Interviewer: The target is a peptidase family M41 protein from Rosenbergiella, possibly a single domain: MENKEQQRFPKWERYLSIHEAGHALLAYLWGASFIEIGIADENRTIVFSGGNEHNDCKAACLHSLWHGDELTPDPKAMLSILIAGAAAESVYTGQSIDHLMTKTAKSDSKEISKALEKIQKKACGMPDHSEWMYLRSLSLCKSIVSIYWKDIEALADLVEQKRVTPHPEIINFFESRESLKEARIYQLIDTIDRGEAA

The starting minibinder is: SDPLVAALIQALIVSFLARHGGFEFFREVRAMSREEAKERLKEFLEEHGSSLSPSVLEAMLRYIEEHPDPIKDFFEDFR

A model of the two together, with the target as the first chain:
């Protein structure tokens, strides 16, 4: 029997893996065609499999739904993916999502604020529109993280074993999970939104 | 698929309540007992749900009947 205390990563390192796994789960559920997770080296640098360098960071989740401002297909997807890191971390640490947004999820909070500003600018005559969009995404993230907590933990275990876990491994992981078979959040939400627009 | 559908319906209810009731409604529901919140939420959806497809409204009403606690607890946690 291995001594589990010797095999456990320090808690702050684990919370980074949990945080990125939260992002990846929501990106997968929204149908991202590319997902990759990186853990930074001692120089706070990640070199993703495509050669892209991310500096001045501890960990990152790269996904296809984050391809610049012009390629954001749906504000609902973006908000939920951005919140999901802190939502997963909150379950792991017991700290509130609001607190984490000032700390380990500060960069996500900045991107959330930018997304909400864009949403509010397009909401002529609806001064609280971005706020209820945020509440919807927050509720969704808290529920999904709770439902798929074991999958988040397993993904965190996977991504801690090397600096970069490339897309084929991430997708194979998600596709191997019995709990995630038939998880079609993108398809279902799109159908519901079209019904409401009618 | 059922747990994911439930999560989606809860998120849609939260968004609908915020859109149509504003944050004053959140404070009202937050202050209620679970039985009172359940009945108030159902009333609110029936009063304001004409903009929803009948199947979506029915799913939301069923969710509240079966799971009123997650909706109310969300409001309490949000503060």
């Amino acid at each position: 029997m291995e001594n589990k205390e010797q095999q456990r990563f320090p808690k702050w390192e684990r919370y980074l893996s949990i945080h990125e796994a939260g992002h990846a789960l929501l990106a997968y559920l929204w149908g991202a065609s590319f997902i990759e997770i990186g853990i930074a080296d001692e120089n706070r640098t990640i070199v993703f499999s495509g050669g892209n360098e991310h500096n001045d960071c501890k960990a990152a989740c790269l996904h296809s739904l984050w391809h610049g401002d012009e390629l954001t297909p749906d504000p609902k997807a973006m908000l939920s993916i951005l919140i999901a890191g802190a939502a997963a971390e909150s379950v792991y640490t017991g700290q509130s999502i609001d607190h984490l947004m000032t700390k380990t999820a500060k960069s996500d909070s900045k991107e959330i604020s930018k997304a909400l500003e864009k949403i509010q600018k397009k909401a002529c005559g609806m001064p609280d529109h971005s706020e209820w969009m945020y509440l919807r995404s927050l509720s969704l993230c808290k529920s999904i993280v709770s439902i798929y907590w074991k999958d988040i933990e397993a993904l965190a275990d996977l991504v801690e074993q090397k600096r970069v876990t490339p897309h084929p491994e991430i997708i194979n992981f998600f596709e191997s999970r019995e709990s995630l078979k038939e998880a079609r959040i993108y398809q279902l939400i799109d159908t519901i939104d079209r019904g409401e627009a009618a | 698929s059922d747990p994911l559908v439930a999560a989606l319906i809860q998120a849609l209810i939260v968004s609908f309540l915020a859109r149509h009731g504003g944050f004053e409604f959140f404070r009202e529901v937050r202050a209620m007992s679970r039985e009172e919140a359940k009945e108030r939420l159902k009333e609110f959806l029936e009063e304001h749900g004409s903009s929803l497809s009948p199947s979506v409204l029915e799913a939301m009403l069923r969710y509240i009947e079966e799971h009123p606690d997650p909706i109310k607890d969300f409001f309490e946690d949000f503060r």

All structures and binding effects here are computed, not measured, and may be mistaken.

Would S1R+L4W bind better or worse than the starting design?

Designer: Far worse, the prediction says. Binder S1 has no stable target contact, but L4, in helix 1, rests against target I144 and A183. Tryptophan may be too bulky there, though the variant can't be placed reliably, so the cause is uncertain. The start remains the baseline.

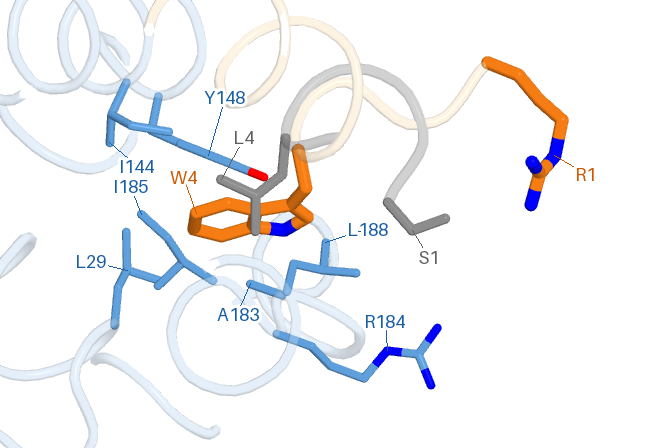
S1R+L4W near target I144 and A183, with old side chains gray, new ones orange and target residues blue. Each close-up shows one of several predicted models, with close polar atoms joined by dashes; only those that persist from model to model count as bonds in the text.

Interviewer: Does A7Y+A18V tighten or loosen binding?

Designer: It loosens predicted binding greatly. In helix 1, A7 grazes target L140, S143 and I147, while A18 meets W132. No dependable arrangement emerges for the variant; perhaps one or both alanine sites lack room for more.

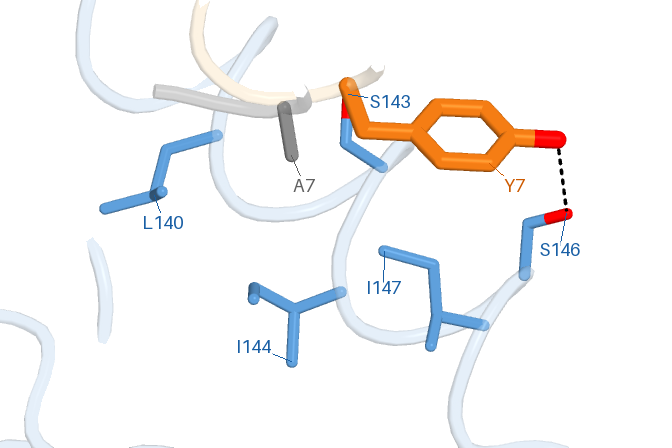
A7Y beside target L140, S143 and I147.

Interviewer: Is L4F+F23H expected to enhance or reduce affinity?

Designer: Expected to reduce it sharply. This puts another ring at binder position 4 and a more polar one in helix 2, where F23 lies against target E131 and L135. The new contacts are uncertain, and either mutation could be responsible.

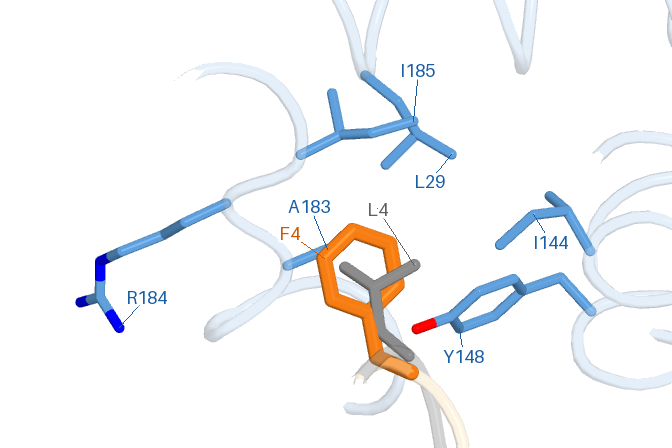
L4F beside target I144, Y148 and A183.

Interviewer: Suppose I order D2N+L8I. Better or worse?

Designer: Better; predicted binding improves. Binder N2 brushes target L188, where D2 had no lasting contact. I8 keeps leucine's contacts with target I185, L188 and I189 but trades L140 for I192. Binder V5 and I9 also reach I192 as L12 leaves it. Helix 1 may fit this hydrophobic patch more closely, and both mutations enter the baseline.

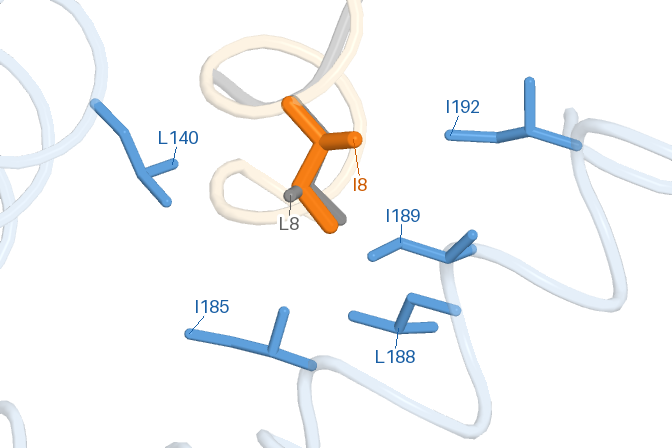
L8I among target L140, I185, L188, I189 and I192.

Interviewer: With V14I+R19K, is binding tighter or looser?

Designer: Looser, as modelled. Binder position 14 moves from target L135 and S139 to W132 and R136, and K19 loses arginine's contact with W132. Lysine lacks the flat guanidinium group that can lie against a ring, which may contribute.

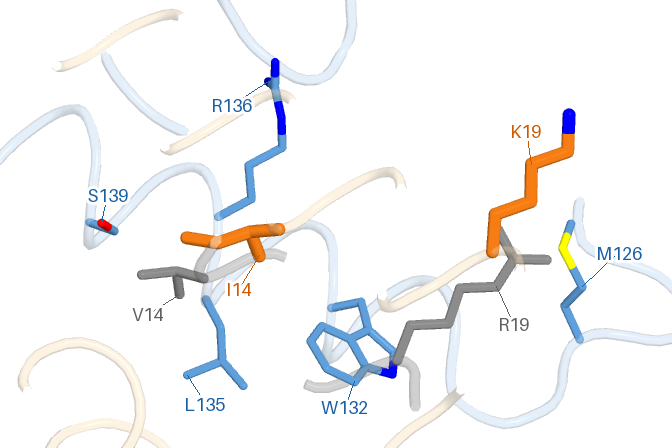
V14I+R19K with target W132, L135, R136 and S139.

Interviewer: Should A18L+S55D raise or lower affinity?

Designer: It's expected to lower it substantially. Binder position 18 switches from target W132 to L135, and position 55, in helix 4, loses its light touch on target I192 through G195. The binder shifts, and its V5 and I9 leave I192. Leucine's bulk or aspartate's charge near target D193 could be the cause.

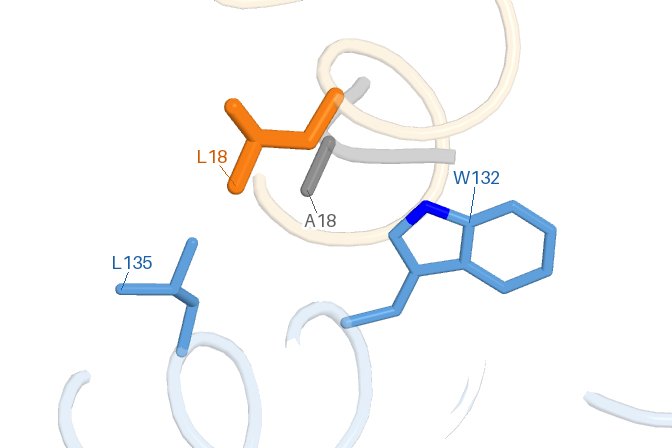
A18L beside target W132 and L135.

Interviewer: Does S15E+M32L bind better or worse than the baseline?

Designer: Neither; the prediction is about the same. Binder E15 forms a salt bridge with target R136 but gives up serine's hydrogen bond to the W132 backbone, possibly an even trade. Binder loop position 32 stays out of contact. Neither mutation is kept.

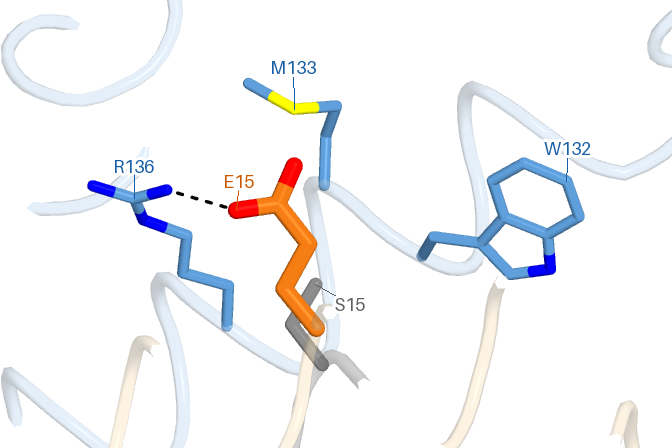
S15E beside target W132 and R136.

Interviewer: Is binding tightened or loosened by A11L+F74A?

Designer: Greatly loosened, in the prediction. Binder A11 sits against target R136 and L140; leucine keeps R136 but exchanges L140 for target K76. Removing the F74 ring costs helix 5 its contact with target L138 and S139. Crowding at one site and a gap at the other are both plausible.

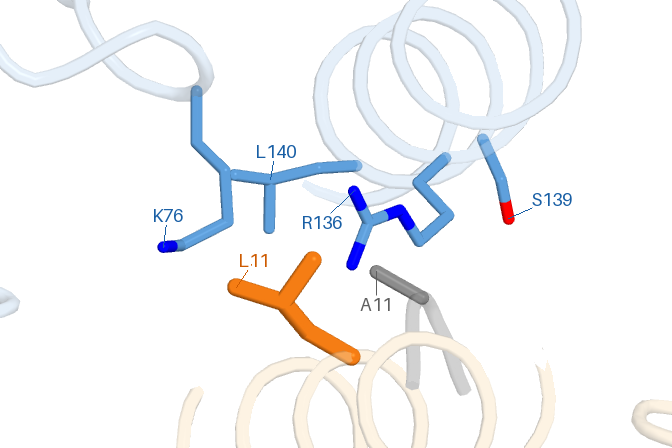
A11L with target K76, R136 and L140.

Interviewer: Would you expect R19Y+S55A to enhance or reduce affinity?

Designer: I'd expect it to reduce affinity. Binder Y19 retains target W132 and adds M126, while A55 skims the same residues as serine. Binder F75 loses target L135, but the contacts don't clearly explain the drop.

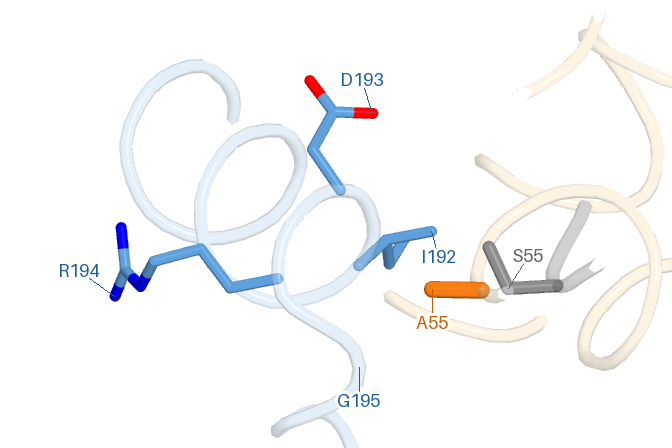
S55A near target I192, D193, R194 and G195.

Interviewer: Is I9M+F23L a better or worse binder?

Designer: Much worse, by prediction. M9 loses isoleucine's hold on target I192, and L23 only grazes target L135, where phenylalanine rested on both it and E131. Shape seems to matter here beyond hydrophobicity, though the two effects can't be separated.

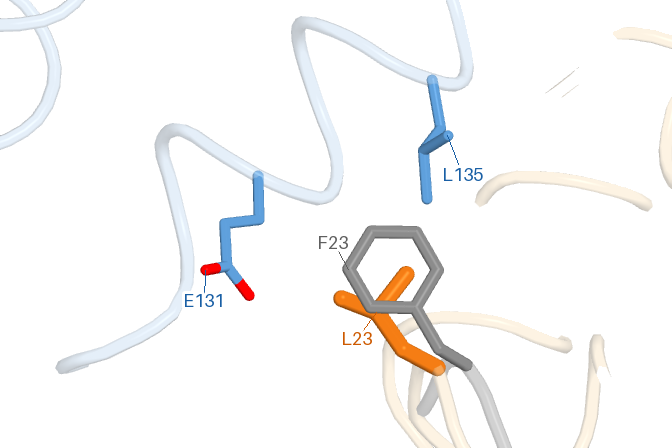
F23L beside target E131 and L135.

Interviewer: Does A7L+F23Y make binding tighter or looser?

Designer: Far looser, as computed. Binder L7 presses against target S143, I144 and I147, and Y23 moves from target E131 and L135 to D128 and W132. Meanwhile, binder L4, A11 and V14 lose contacts, suggesting that the added bulk unsettles helix 1.

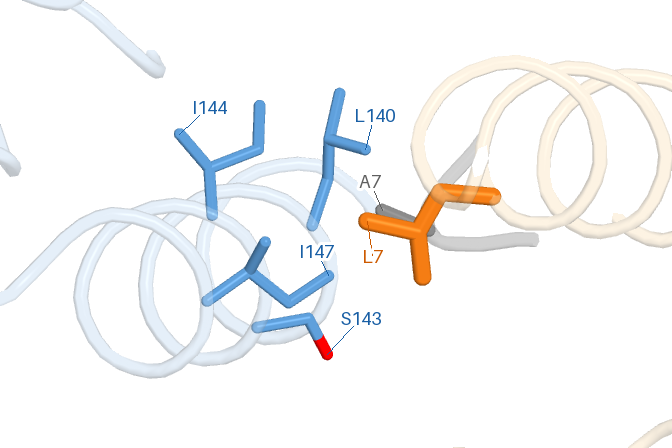
A7L among target L140, S143, I144 and I147.

Interviewer: Is Q10Y+S15F likely to enhance or reduce affinity?

Designer: It's expected to reduce it. Binder Q10 hydrogen-bonds to target S139 and S143, and S15 to the backbone of target W132. The rings touch those residues without the bonds, and binder V5 and I9 lose target I192. Packing apparently doesn't repay those losses.

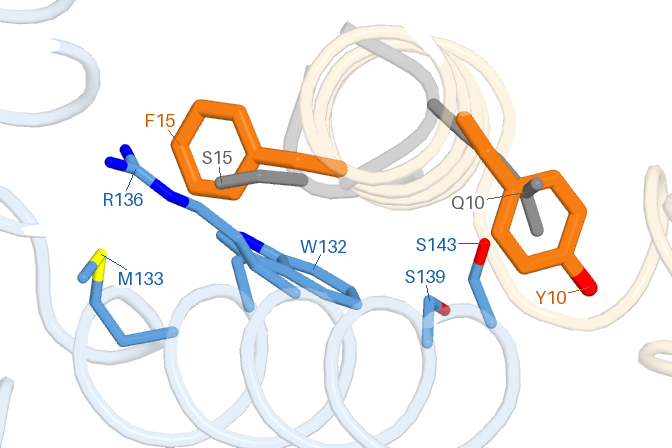
Q10Y+S15F with target W132, R136, S139 and S143.

Interviewer: If I order L12D+V14I, does it bind better or worse?

Designer: Better; modelled binding improves. Binder L12 simply lay against target R136, whereas the negatively charged D12 forms a salt bridge with it. I14 keeps valine's contacts with target L135 and S139, unlike when paired with R19K. The charge pairing is a plausible explanation, but neither mutation appears alone. Both join the baseline.

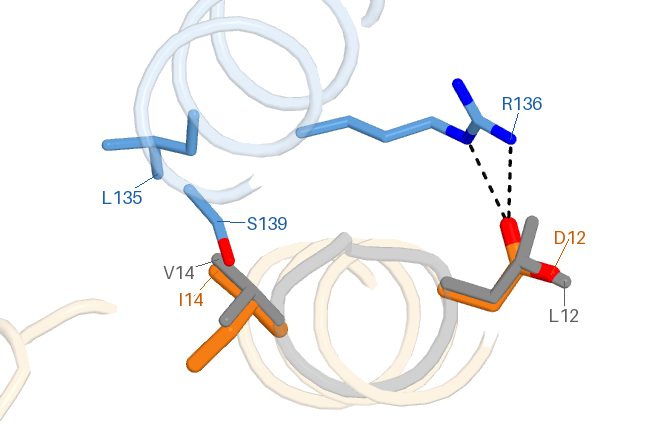
L12D+V14I with target L135, R136 and S139.

Interviewer: Does Q10N+F75L tighten or loosen things?

Designer: Seemingly neither, going by the prediction. The shorter amide of binder N10 still hydrogen-bonds to target S139. L75 loses phenylalanine's contact with target L135, which may therefore be dispensable. The baseline stays.

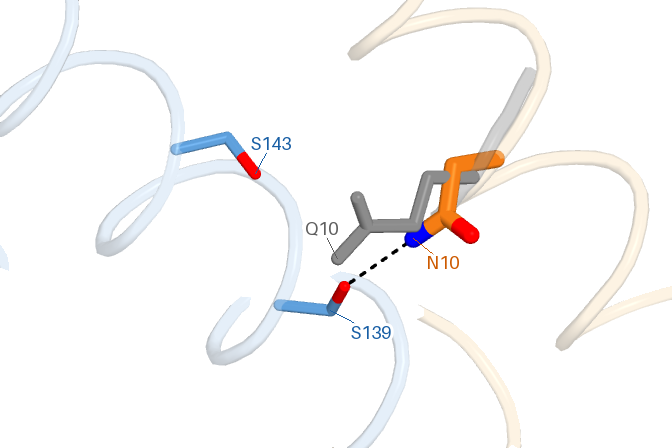
Q10N beside target S139 and S143.

Interviewer: Should A7L+F78Y enhance or reduce affinity?

Designer: A large reduction is expected. Binder Y78 touches target L135 just as phenylalanine did. L7 gains fuller contact with target L140, S143, I144 and I147, but binder Q10 loses its hydrogen bond, and A11 and I14 lose packing. Again, leucine may be wedging helix 1 out of place.

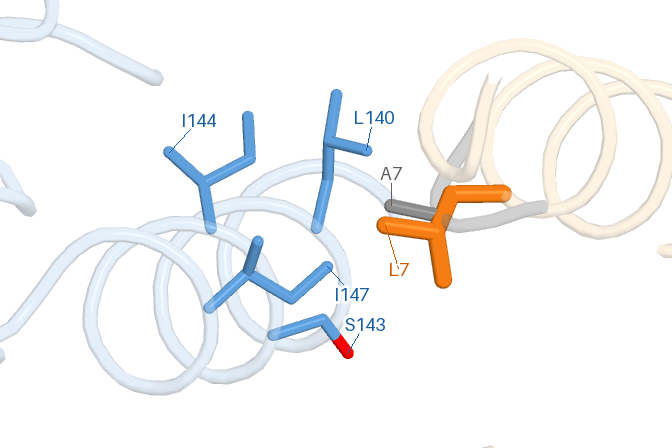
A7L with target L140, S143, I144 and I147.

Interviewer: Would L4Q+I14T bind better or worse?

Designer: Far worse; predicted binding falls steeply. Binder L4 covers target I144, A183 and L188, and I14 covers L135 and S139. Polar replacements probably suit these largely hydrophobic surfaces poorly, although there is no trustworthy placement to confirm it.

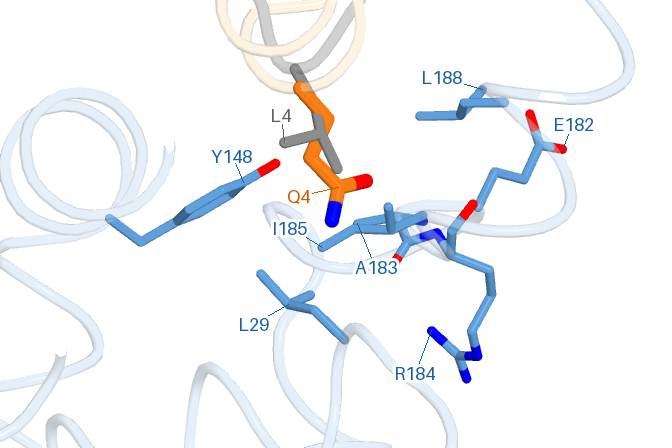
L4Q, overlaid on the baseline pose, near target A183, I185 and L188.

Interviewer: With A7Y+R19V, is binding tightened or loosened?

Designer: Loosened severely, the prediction suggests. Tyrosine may crowd binder position 7, and valine may be too short to reach target W132 as R19 does. The variant's position is too uncertain to tell.

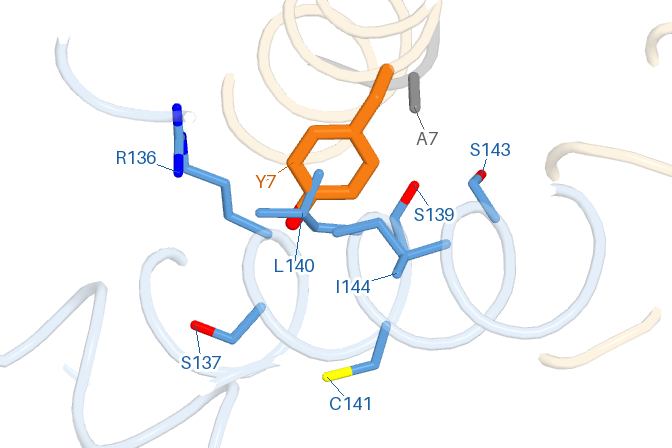
A7Y, overlaid on the baseline pose, near target L140, S143 and I144.

Interviewer: Which design comes out best overall?

Designer: The one carrying D2N+L8I+L12D+V14I, predicted to bind far better than the start: SNPLVAAIIQADIISFLARHGGFEFFREVRAMSREEAKERLKEFLEEHGSSLSPSVLEAMLRYIEEHPDPIKDFFEDFR

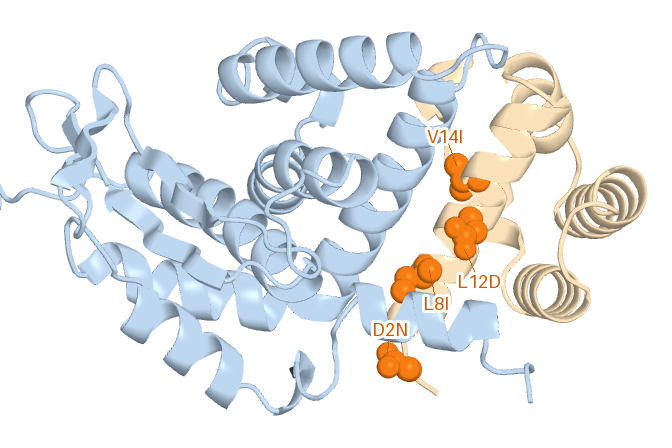
The final complex, with the target pale blue, the binder pale orange and the D2N+L8I+L12D+V14I side chains as orange spheres.

Interviewer: What does this target want from a binder?

Designer: The predictions favor an interface carried by helix 1. Aliphatic side chains at binder positions 4, 5, 8 and 9 cover target I144 and the patch from A183 to I192, while I14 meets L135. An amide at binder position 10 hydrogen-bonds to target S139, and aspartate at 12 pairs with target R136. Around these, keep binder R19 against target W132, F23 against L135, and F74 against L138 and S139.

They disfavor enlarging the binder's alanines at 7, 11 and 18, putting rings or a polar residue at 4, swapping the polar residues at 10 and 15 for aromatics, and replacing F23 or F74. Because the mutations come in pairs, each preference is an inference, best supported where it recurs, as at positions 4, 7, 19 and 23.